# Antibody Fv design against a DUF3846 domain-containing protein from Actinomycetes

Target sequence: MKVIKLSTDGTVEQLTIDDEHKLTGLQQLVGGDVQSIALTEKVDLVMHEEAKFIRGHKANPVAGRLLRHFDIPLLPGDYIAGDTVLVGVDGPDWISVPDSTAGTIEFLGFQITQKDDA

Starting Fv (VH and VL, numbered sequentially along each chain): VH: EVQLVESGAEVKKPGASVKVSCKASGYTITDYYMHWVRQAPGQRLEWMGWIVPKKGKTKYSQKFQDRVTITRDTSASTAYMELSSLRSEDTAIYYCARLEYFYDGPGGSGFKVSLGYWGQGTLVTVSS VL: QSALTQPASVSGSPGQSITISCTGTSSSVRLIPTVSWFQQHPGKAPKLMLYDVSKRASGVSSRFSGSKSGNTASLTISGLQAEDEADYYCSSGYLGGPVVFGGGTKLTVL

Backbone model:
Amino acid sequence: MKVIKLSTDGTVEQLTIDDEHKLTGLQQLVGGDVQSIALTEKVDLVMHEEAKFIRGHKANPVAGRLLRHFDIPLLPGDYIAGDTVLVGVDGPDWISVPDSTAGTIEFLGFQITQKDDA
Amino acid sequence: EVQLVESGAEVKKPGASVKVSCKASGYTITDYYMHWVRQAPGQRLEWMGWIVPKKGKTKYSQKFQDRVTITRDTSASTAYMELSSLRSEDTAIYYCARLEYFYDGPGGSGFKVSLGYWGQGTLVTVSS
Amino acid sequence: QSALTQPASVSGSPGQSITISCTGTSSSVRLIPTVSWFQQHPGKAPKLMLYDVSKRASGVSSRFSGSKSGNTASLTISGLQAEDEADYYCSSGYLGGPVVFGGGTKLTVL
Repeated sequence: MKVIKLSTDGTVEQLTIDDEHKLTGLQQLVGGDVQSIALTEKVDLVMHEEAKFIRGHKANPVAGRLLRHFDIPLLPGDYIAGDTVLVGVDGPDWISVPDSTAGTIEFLGFQITQKDDA
Repeated sequence: EVQLVESGAEVKKPGASVKVSCKASGYTITDYYMHWVRQAPGQRLEWMGWIVPKKGKTKYSQKFQDRVTITRDTSASTAYMELSSLRSEDTAIYYCARLEYFYDGPGGSGFKVSLGYWGQGTLVTVSS
Repeated sequence: QSALTQPASVSGSPGQSITISCTGTSSSVRLIPTVSWFQQHPGKAPKLMLYDVSKRASGVSSRFSGSKSGNTASLTISGLQAEDEADYYCSSGYLGGPVVFGGGTKLTVL
């Protein structure tokens, strides 16, 4: 399953995780139990469910820029924290992130690196 | 105090359209999703869609996407739901509901959400 | 046709505890962590009781509690009272996503 990891240092990486262990793969990439925000009808942003409670956490500026691009309102002063992962959705299922997602990221001025696996 | 006040009950014939209004007060309407949920007599709650009033972005349930239009007038602090090509099975109470954000403290998750505020409901009766 | 299944009815006597289940399918596992519970008395709008599986909405009695295990979220009402007689709905939804409602459960207090 193809995903895009957005790190707090501004790194954007395309990765593959195991289709038979999707939840575990996402948990490993974000560092704990997960929560989601829907960016589009086909793409979710997955993040740590308690990222702001982690000592020394950092804001995620790439994820924040994507929320602004897709007009996802947050309350004043709120932000995305920690490493996050873009993943595709089909009804109740996680699937590979759509290829068009990489194009949107590059359009916004971010460079995507390839990583062989997660 | 957050309040959602919906327009009055309506009686419609099959094939007509209905437009229900939801006037919001006690908060800035542009900061929050407004959802629409209906309930036919003795039936379950059904989600119809939402709007982000700031730019008018919408998402619709697949069941209703061909007949529902959700809009807003931010200067009037009002959201609207229009359902076209009415059938007798569209007889229901139509609710607006505001998305609420929940925090577990100053550094909380910020993205725990639910439908915390509801309008009183608008009965729409479709009779032949 | 809902991805969340509830029993049609449950009943209990005053002072007892009852539990209402909300079960997803195997393909619905990502829906369970965002379950909310709503109480609806006849002729009234739904009222949010629990969100995020187990968090109580403001002003909701500690008699209402929530939990999850596997593909099931549960609402437990302890110290059952006559005023608890209502319909109860589970839902799942997250920021920017759709909302899915369960079929509802009628609670009768005998």

All structures and binding effects described here are inferred by computation, and none has been measured.

## 1. VH G107Q and VL L95R

Predicted affinity falls sharply with VH G107Q and VL L95R, and the starting design remains the current lead. In that design, VL L95 in CDR-L3 rests against target I37 and I72 and shares a backbone hydrogen bond with target A38. VH G107 in CDR-H3 only grazes target K52 and F53.

The variant cannot be placed on the target with confidence, so its contacts are unknown. A charged arginine seems a poor match for the isoleucines, and glutamine may crowd or stiffen the CDR-H3 loop, but the two effects cannot be separated.

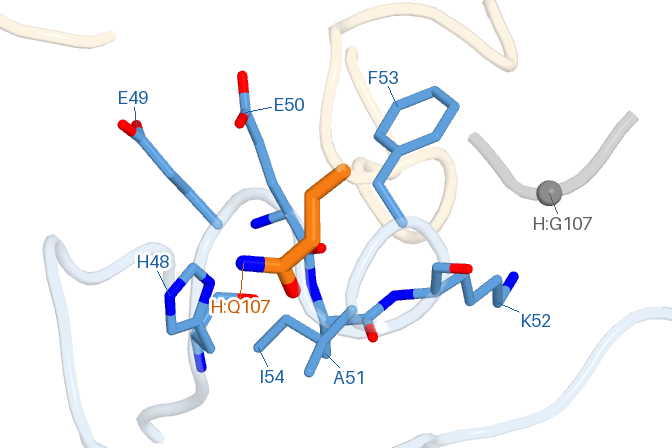
VH G107Q near target K52 and F53, with the variant laid onto the earlier pose, the old side chain in gray, the new one in orange and target residues in blue. In every panel, a dashed line is a polar contact in that particular model; a bond that most other predictions lack is treated as absent in the text.

## 2. VH Y103D

VH Y103D leaves predicted affinity about level and is not kept. The CDR-H3 tyrosine lies against target L75, whereas aspartate makes no lasting contact. The ring appears dispensable, perhaps because VH Y32 and Y101 also cover L75.

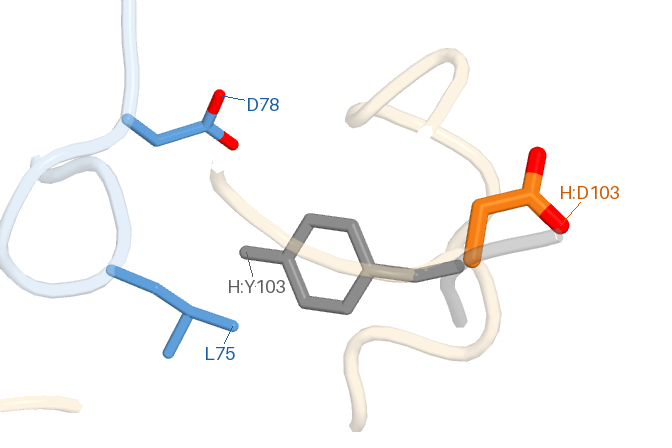
VH Y103D with target L75 and D78.

## 3. VH Y33V and VL R30V

The variant with VH Y33V and VL R30V is predicted to bind much worse, and both mutations are dropped. VH Y33 in CDR-H1 normally sits against target P73. VL R30 in CDR-L1 forms a salt bridge with target D44, lies along V89, P92 and W94, and hydrogen-bonds to the backbone of G91 and P92.

No reliable pose emerges for the variant. Valine has neither the reach nor the polar groups of arginine, which makes R30V a plausible cause, though losing the VH tyrosine may matter too.

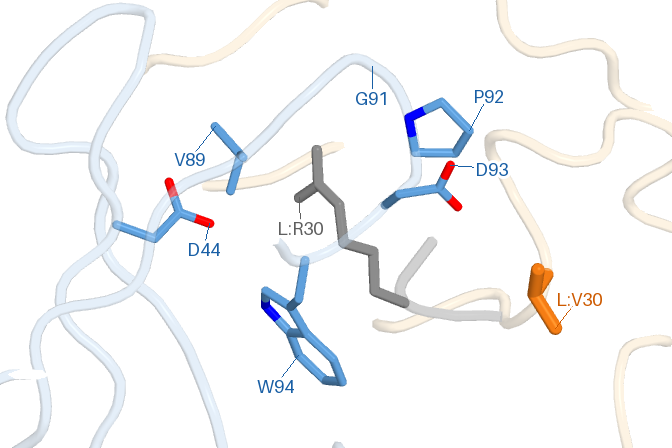
VL R30V near target D44, V89, G91, P92 and W94, with the variant laid onto the earlier pose.

## 4. VL Y94W

With VL Y94W, the modelled interaction gets weaker, so the tyrosine stays. This CDR-L3 residue spans target S36, I37, A38 and D44 and hydrogen-bonds to D44. Tryptophan touches and hydrogen-bonds to S36 alone, and VL R30 loses its hydrogen bond to the target P92 backbone. The larger ring seems to fit poorly and to leave the D44 carboxylate without one of its partners.

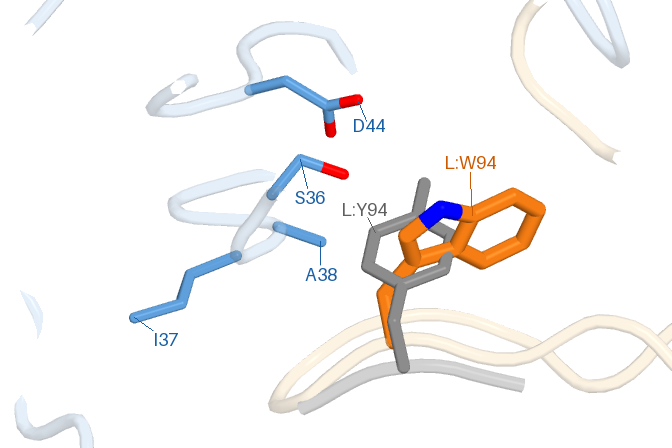
VL Y94W with target S36, I37, A38 and D44.

## 5. VL Y94R

Predicted affinity hardly moves with VL Y94R, and the current lead is unchanged. Arginine replaces the hydrogen bond to target D44 with a salt bridge but gives up the ring's packing along S36 to A38. VH F111 also loses touch with target D78. The charge pairing may roughly offset the lost packing.

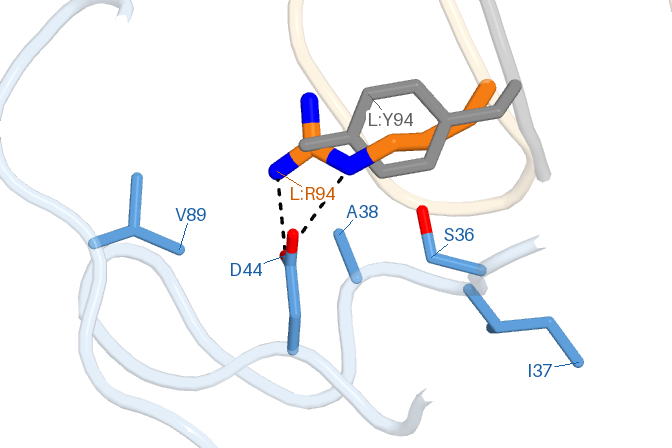
VL Y94R with target S36, I37, A38 and D44.

## 6. VH P106S and VL Y94R

Combining VH P106S with VL Y94R gives a variant predicted to bind worse, and it is set aside. VH P106 in CDR-H3 has no stable target contact, and serine just brushes target F53. VL R94 again pairs with target D44, this time also touching S36, while VH F111 again loses target D78.

Since Y94R alone is neutral, the serine seems unhelpful in this background. The contacts do not show why.

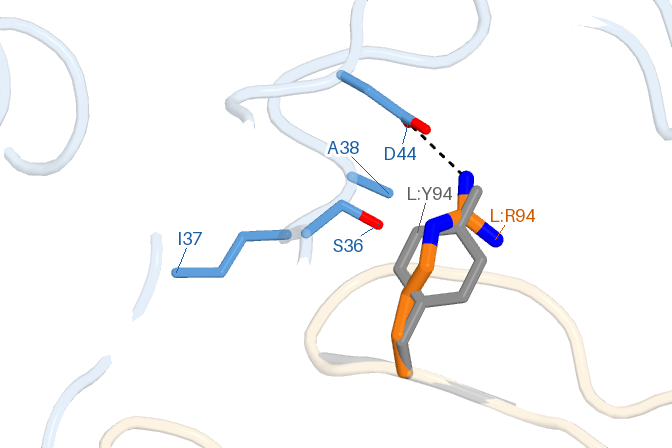
VL Y94R with target S36, I37, A38 and D44.

## 7. VL P33L

Predicted affinity rises with VL P33L, and this variant becomes the current lead. The CDR-L1 proline makes no sustained contact, but leucine reaches target W94, which VL R30 also touches. A longer nonpolar side chain against the indole probably buries more hydrophobic surface. Removing proline may also let the loop adjust.

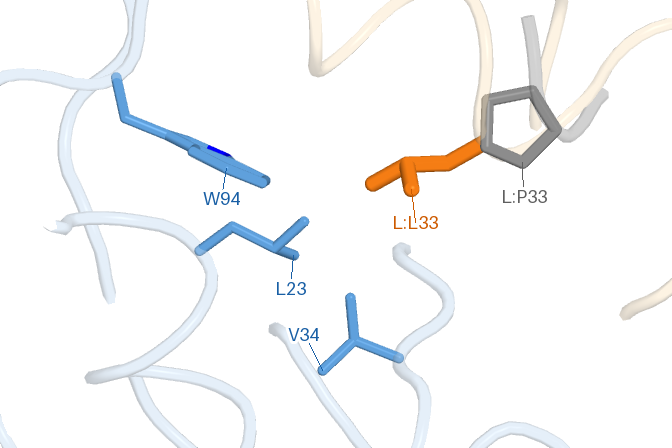
VL P33L with target L23, V34 and W94.

## 8. VH G107E and VH K112T

Two CDR-H3 mutations, VH G107E and VH K112T, weaken the modelled interaction and are discarded. G107 lightly touches target K52, and glutamate forms no steady contact despite its complementary charge. K112 makes a salt bridge with target E49, while the short, neutral threonine only skims target Q35.

The lost salt bridge is a likely cost, although replacing the flexible glycine could contribute.

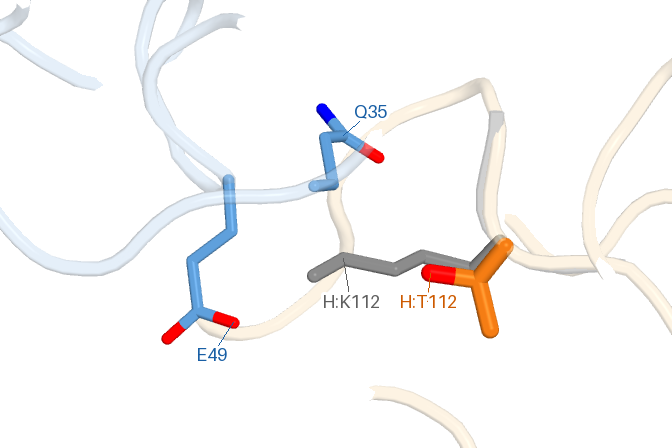
VH K112T with target Q35 and E49.

## 9. VH P106S and VL Y94R

On the current lead, which now carries VL L33, the pair VH P106S and VL Y94R is predicted to bind better. Both mutations are carried forward. VH S106 settles against target F53, which the proline only grazes. VL R94 gives up the tyrosine's contacts with target S36 and I37 but keeps A38 and D44 and forms the D44 salt bridge. This time VH F111 retains target D78.

The same pair lowers predicted affinity in variant 6, where the only difference is proline at VL 33. The leucine may help the loops seat so that these substitutions fit. A combination that fails in one background can be worth retesting in another.

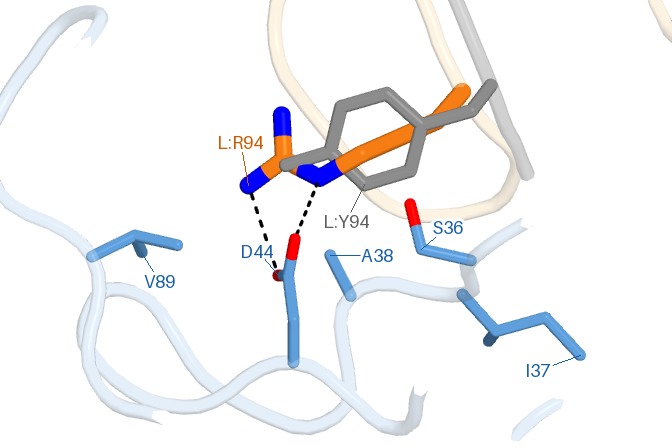
VL Y94R with target S36, I37, A38 and D44.

## 10. VH S106G and VL S26T

The modelled interaction is essentially unchanged by VH S106G and VL S26T, and neither is adopted. In CDR-L1, threonine preserves the serine's contact with target P92 and its hydrogen bond to D93, as suits another small hydroxyl side chain. Glycine at VH 106 keeps only a faint contact with target F53. That packing may be worth little, unless the threonine compensates.

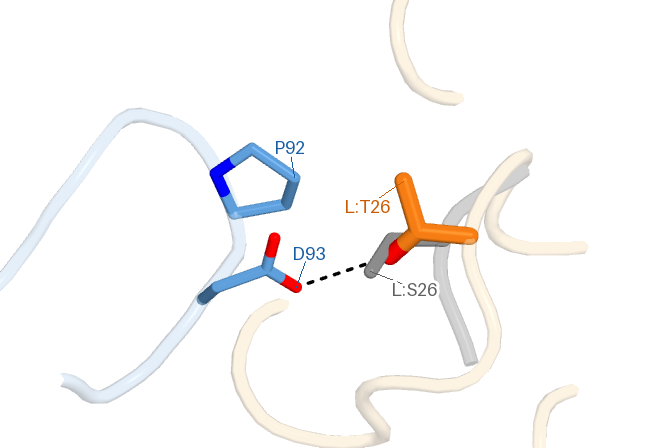
VL S26T with target P92 and D93.

## 11. VH K59N and VL G96N

Together, VH K59N and VL G96N strengthen the modelled interaction, giving a new current lead. In CDR-H2, K59 forms a salt bridge with target E41, which asparagine scarcely reaches. In CDR-L3, G96 only brushes target A38, whereas asparagine hydrogen-bonds to the A38 backbone and fits against A38 and I72.

The added contacts suggest that VL N96 supplies the benefit, though neither mutation is tested alone. The E41 salt bridge, at least, can be spared here.

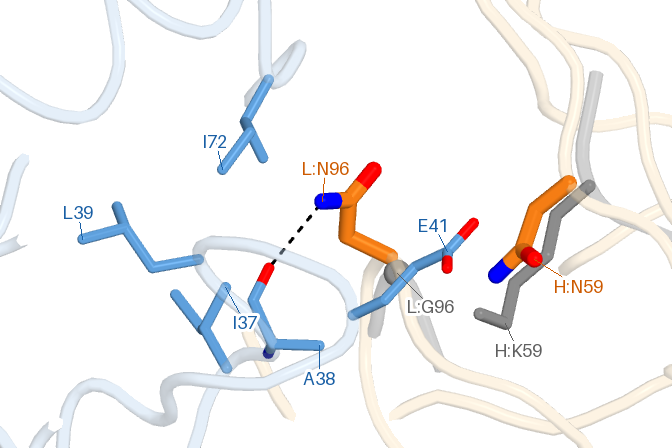
VL G96N and VH K59N with target A38, E41 and I72.

## 12. VH Y101G

VH Y101G brings a large fall in predicted affinity and is rejected. The CDR-H3 tyrosine hydrogen-bonds to the target P73 backbone and covers L75, while glycine retains only a trace of the L75 contact.

The effect extends to the other chain: VL S26 loses target P92 and D93, and VL R30 loses target V89. This suggests that Y101 helps position the whole Fv, in contrast to VH Y103, which also touches L75 in the starting design.

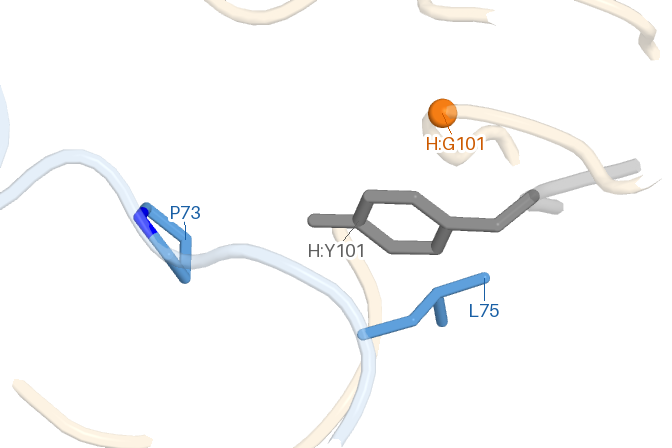
VH Y101G with target P73 and L75.

## 13. VH N59K and VL L33T

The variant carrying VH N59K and VL L33T is predicted to bind worse, so the current lead stands. Lysine restores the salt bridge with target E41, and threonine still touches target W94.

The contacts alone do not explain the decline. The smaller, more polar threonine may cover the indole less well than leucine, or lysine may carry a cost that its salt bridge does not repay.

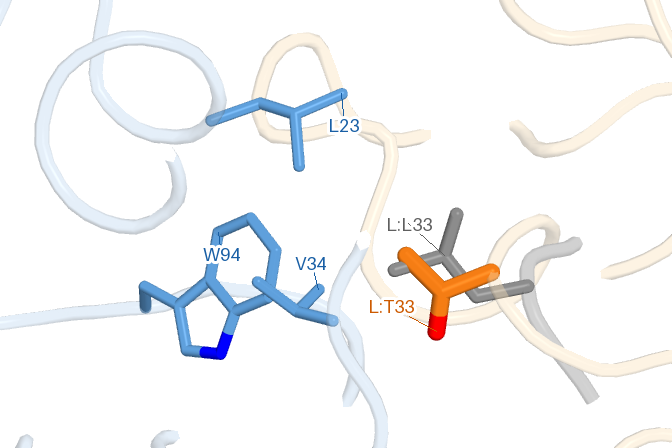
VL L33T with target L23, V34 and W94.

## 14. VH F111V and VL N96L

Predicted affinity falls steeply with VH F111V and VL N96L, and neither is retained. F111 in CDR-H3 nestles among target Q35, I37, M47, L74, D78 and I80, whereas valine touches only P73. Leucine at VL 96 lacks the asparagine's hydrogen bond to the target A38 backbone and moves from A38 and I72 to T40 and E41.

The Fv shifts on the target. VH K57 gains a salt bridge with target E41, and VH G107 gains backbone hydrogen bonds with target A51 and K52. However, VH Y33, K55 and K57 lose their holds on target P73, D71 and F70, respectively. Valine is probably too small for the largely hydrophobic phenylalanine site, though the loss of N96 may share responsibility.

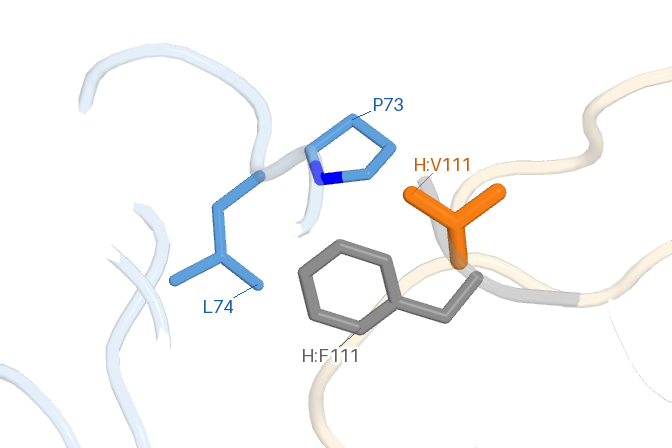
VH F111V with target P73 and L74, with the old binder laid onto the new pose.

## 15. VH Y103A

With VH Y103A, predicted affinity holds about steady, and the current lead is kept. By now Y103 has no persistent target contact, and alanine makes none either. As with aspartate in variant 2, the position appears tolerant.

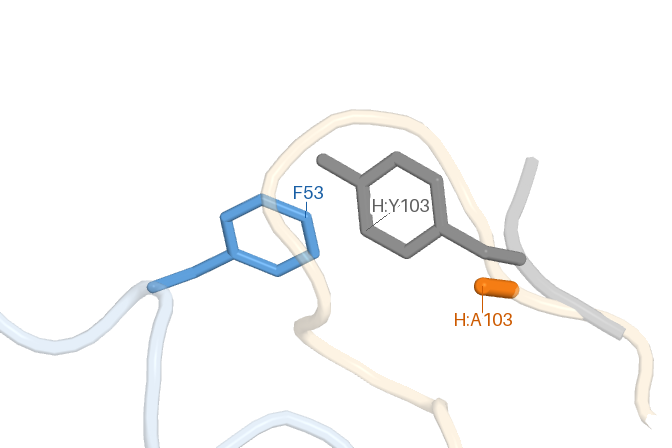
VH Y103A with target F53.

## Final design

The best design is variant 11, which carries VH K59N and P106S with VL P33L, Y94R and G96N. It is predicted to bind much better than the starting design, and its interface is modelled with confidence.

Final Fv sequence: VH: EVQLVESGAEVKKPGASVKVSCKASGYTITDYYMHWVRQAPGQRLEWMGWIVPKKGKTNYSQKFQDRVTITRDTSASTAYMELSSLRSEDTAIYYCARLEYFYDGSGGSGFKVSLGYWGQGTLVTVSS VL: QSALTQPASVSGSPGQSITISCTGTSSSVRLILTVSWFQQHPGKAPKLMLYDVSKRASGVSSRFSGSKSGNTASLTISGLQAEDEADYYCSSGRLNGPVVFGGGTKLTVL

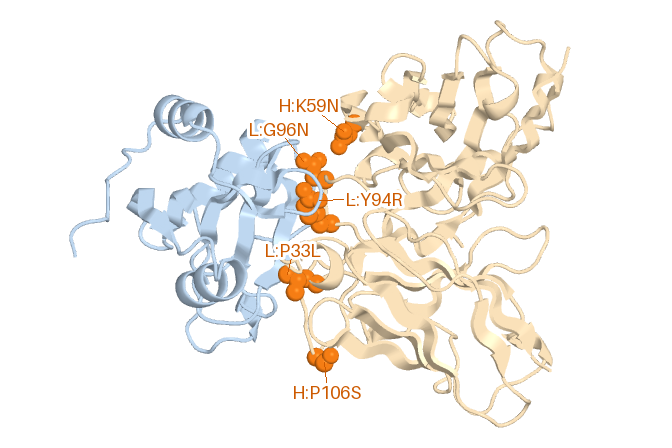
The final complex, with the target in pale blue, the Fv in pale orange and side chains that differ from the start as orange spheres.

## What the target wants from a binder

The predictions favor aromatic anchors in CDR-H3. VH Y101 engages target P73 and L75 and has the clearest individual support. VH F111 occupies the site around target I37, M47, L74 and I80, although it is only tested alongside another mutation.

In VL, they favor a long cationic R30 reaching target D44 and the G91–P92 backbone, with a nonpolar L33 against target W94. Position 94 does best with a side chain that bonds to D44: tyrosine serves, and arginine is preferred together with VH S106 once L33 is present. Target I37, A38 and I72 suit a hydrophobic VL L95 beside a hydrogen-bonding N96.

Among the VH salt bridges, K112 with target E49 looks worth keeping, while the one to target E41 seems optional. VH 103 is free to vary, at least to alanine or aspartate. The predictions argue against shrinking the anchors or placing tryptophan at VL 94. Paired mutations also suggest caution about adding charge at VL 95, shortening VH Y33 or replacing VH G107.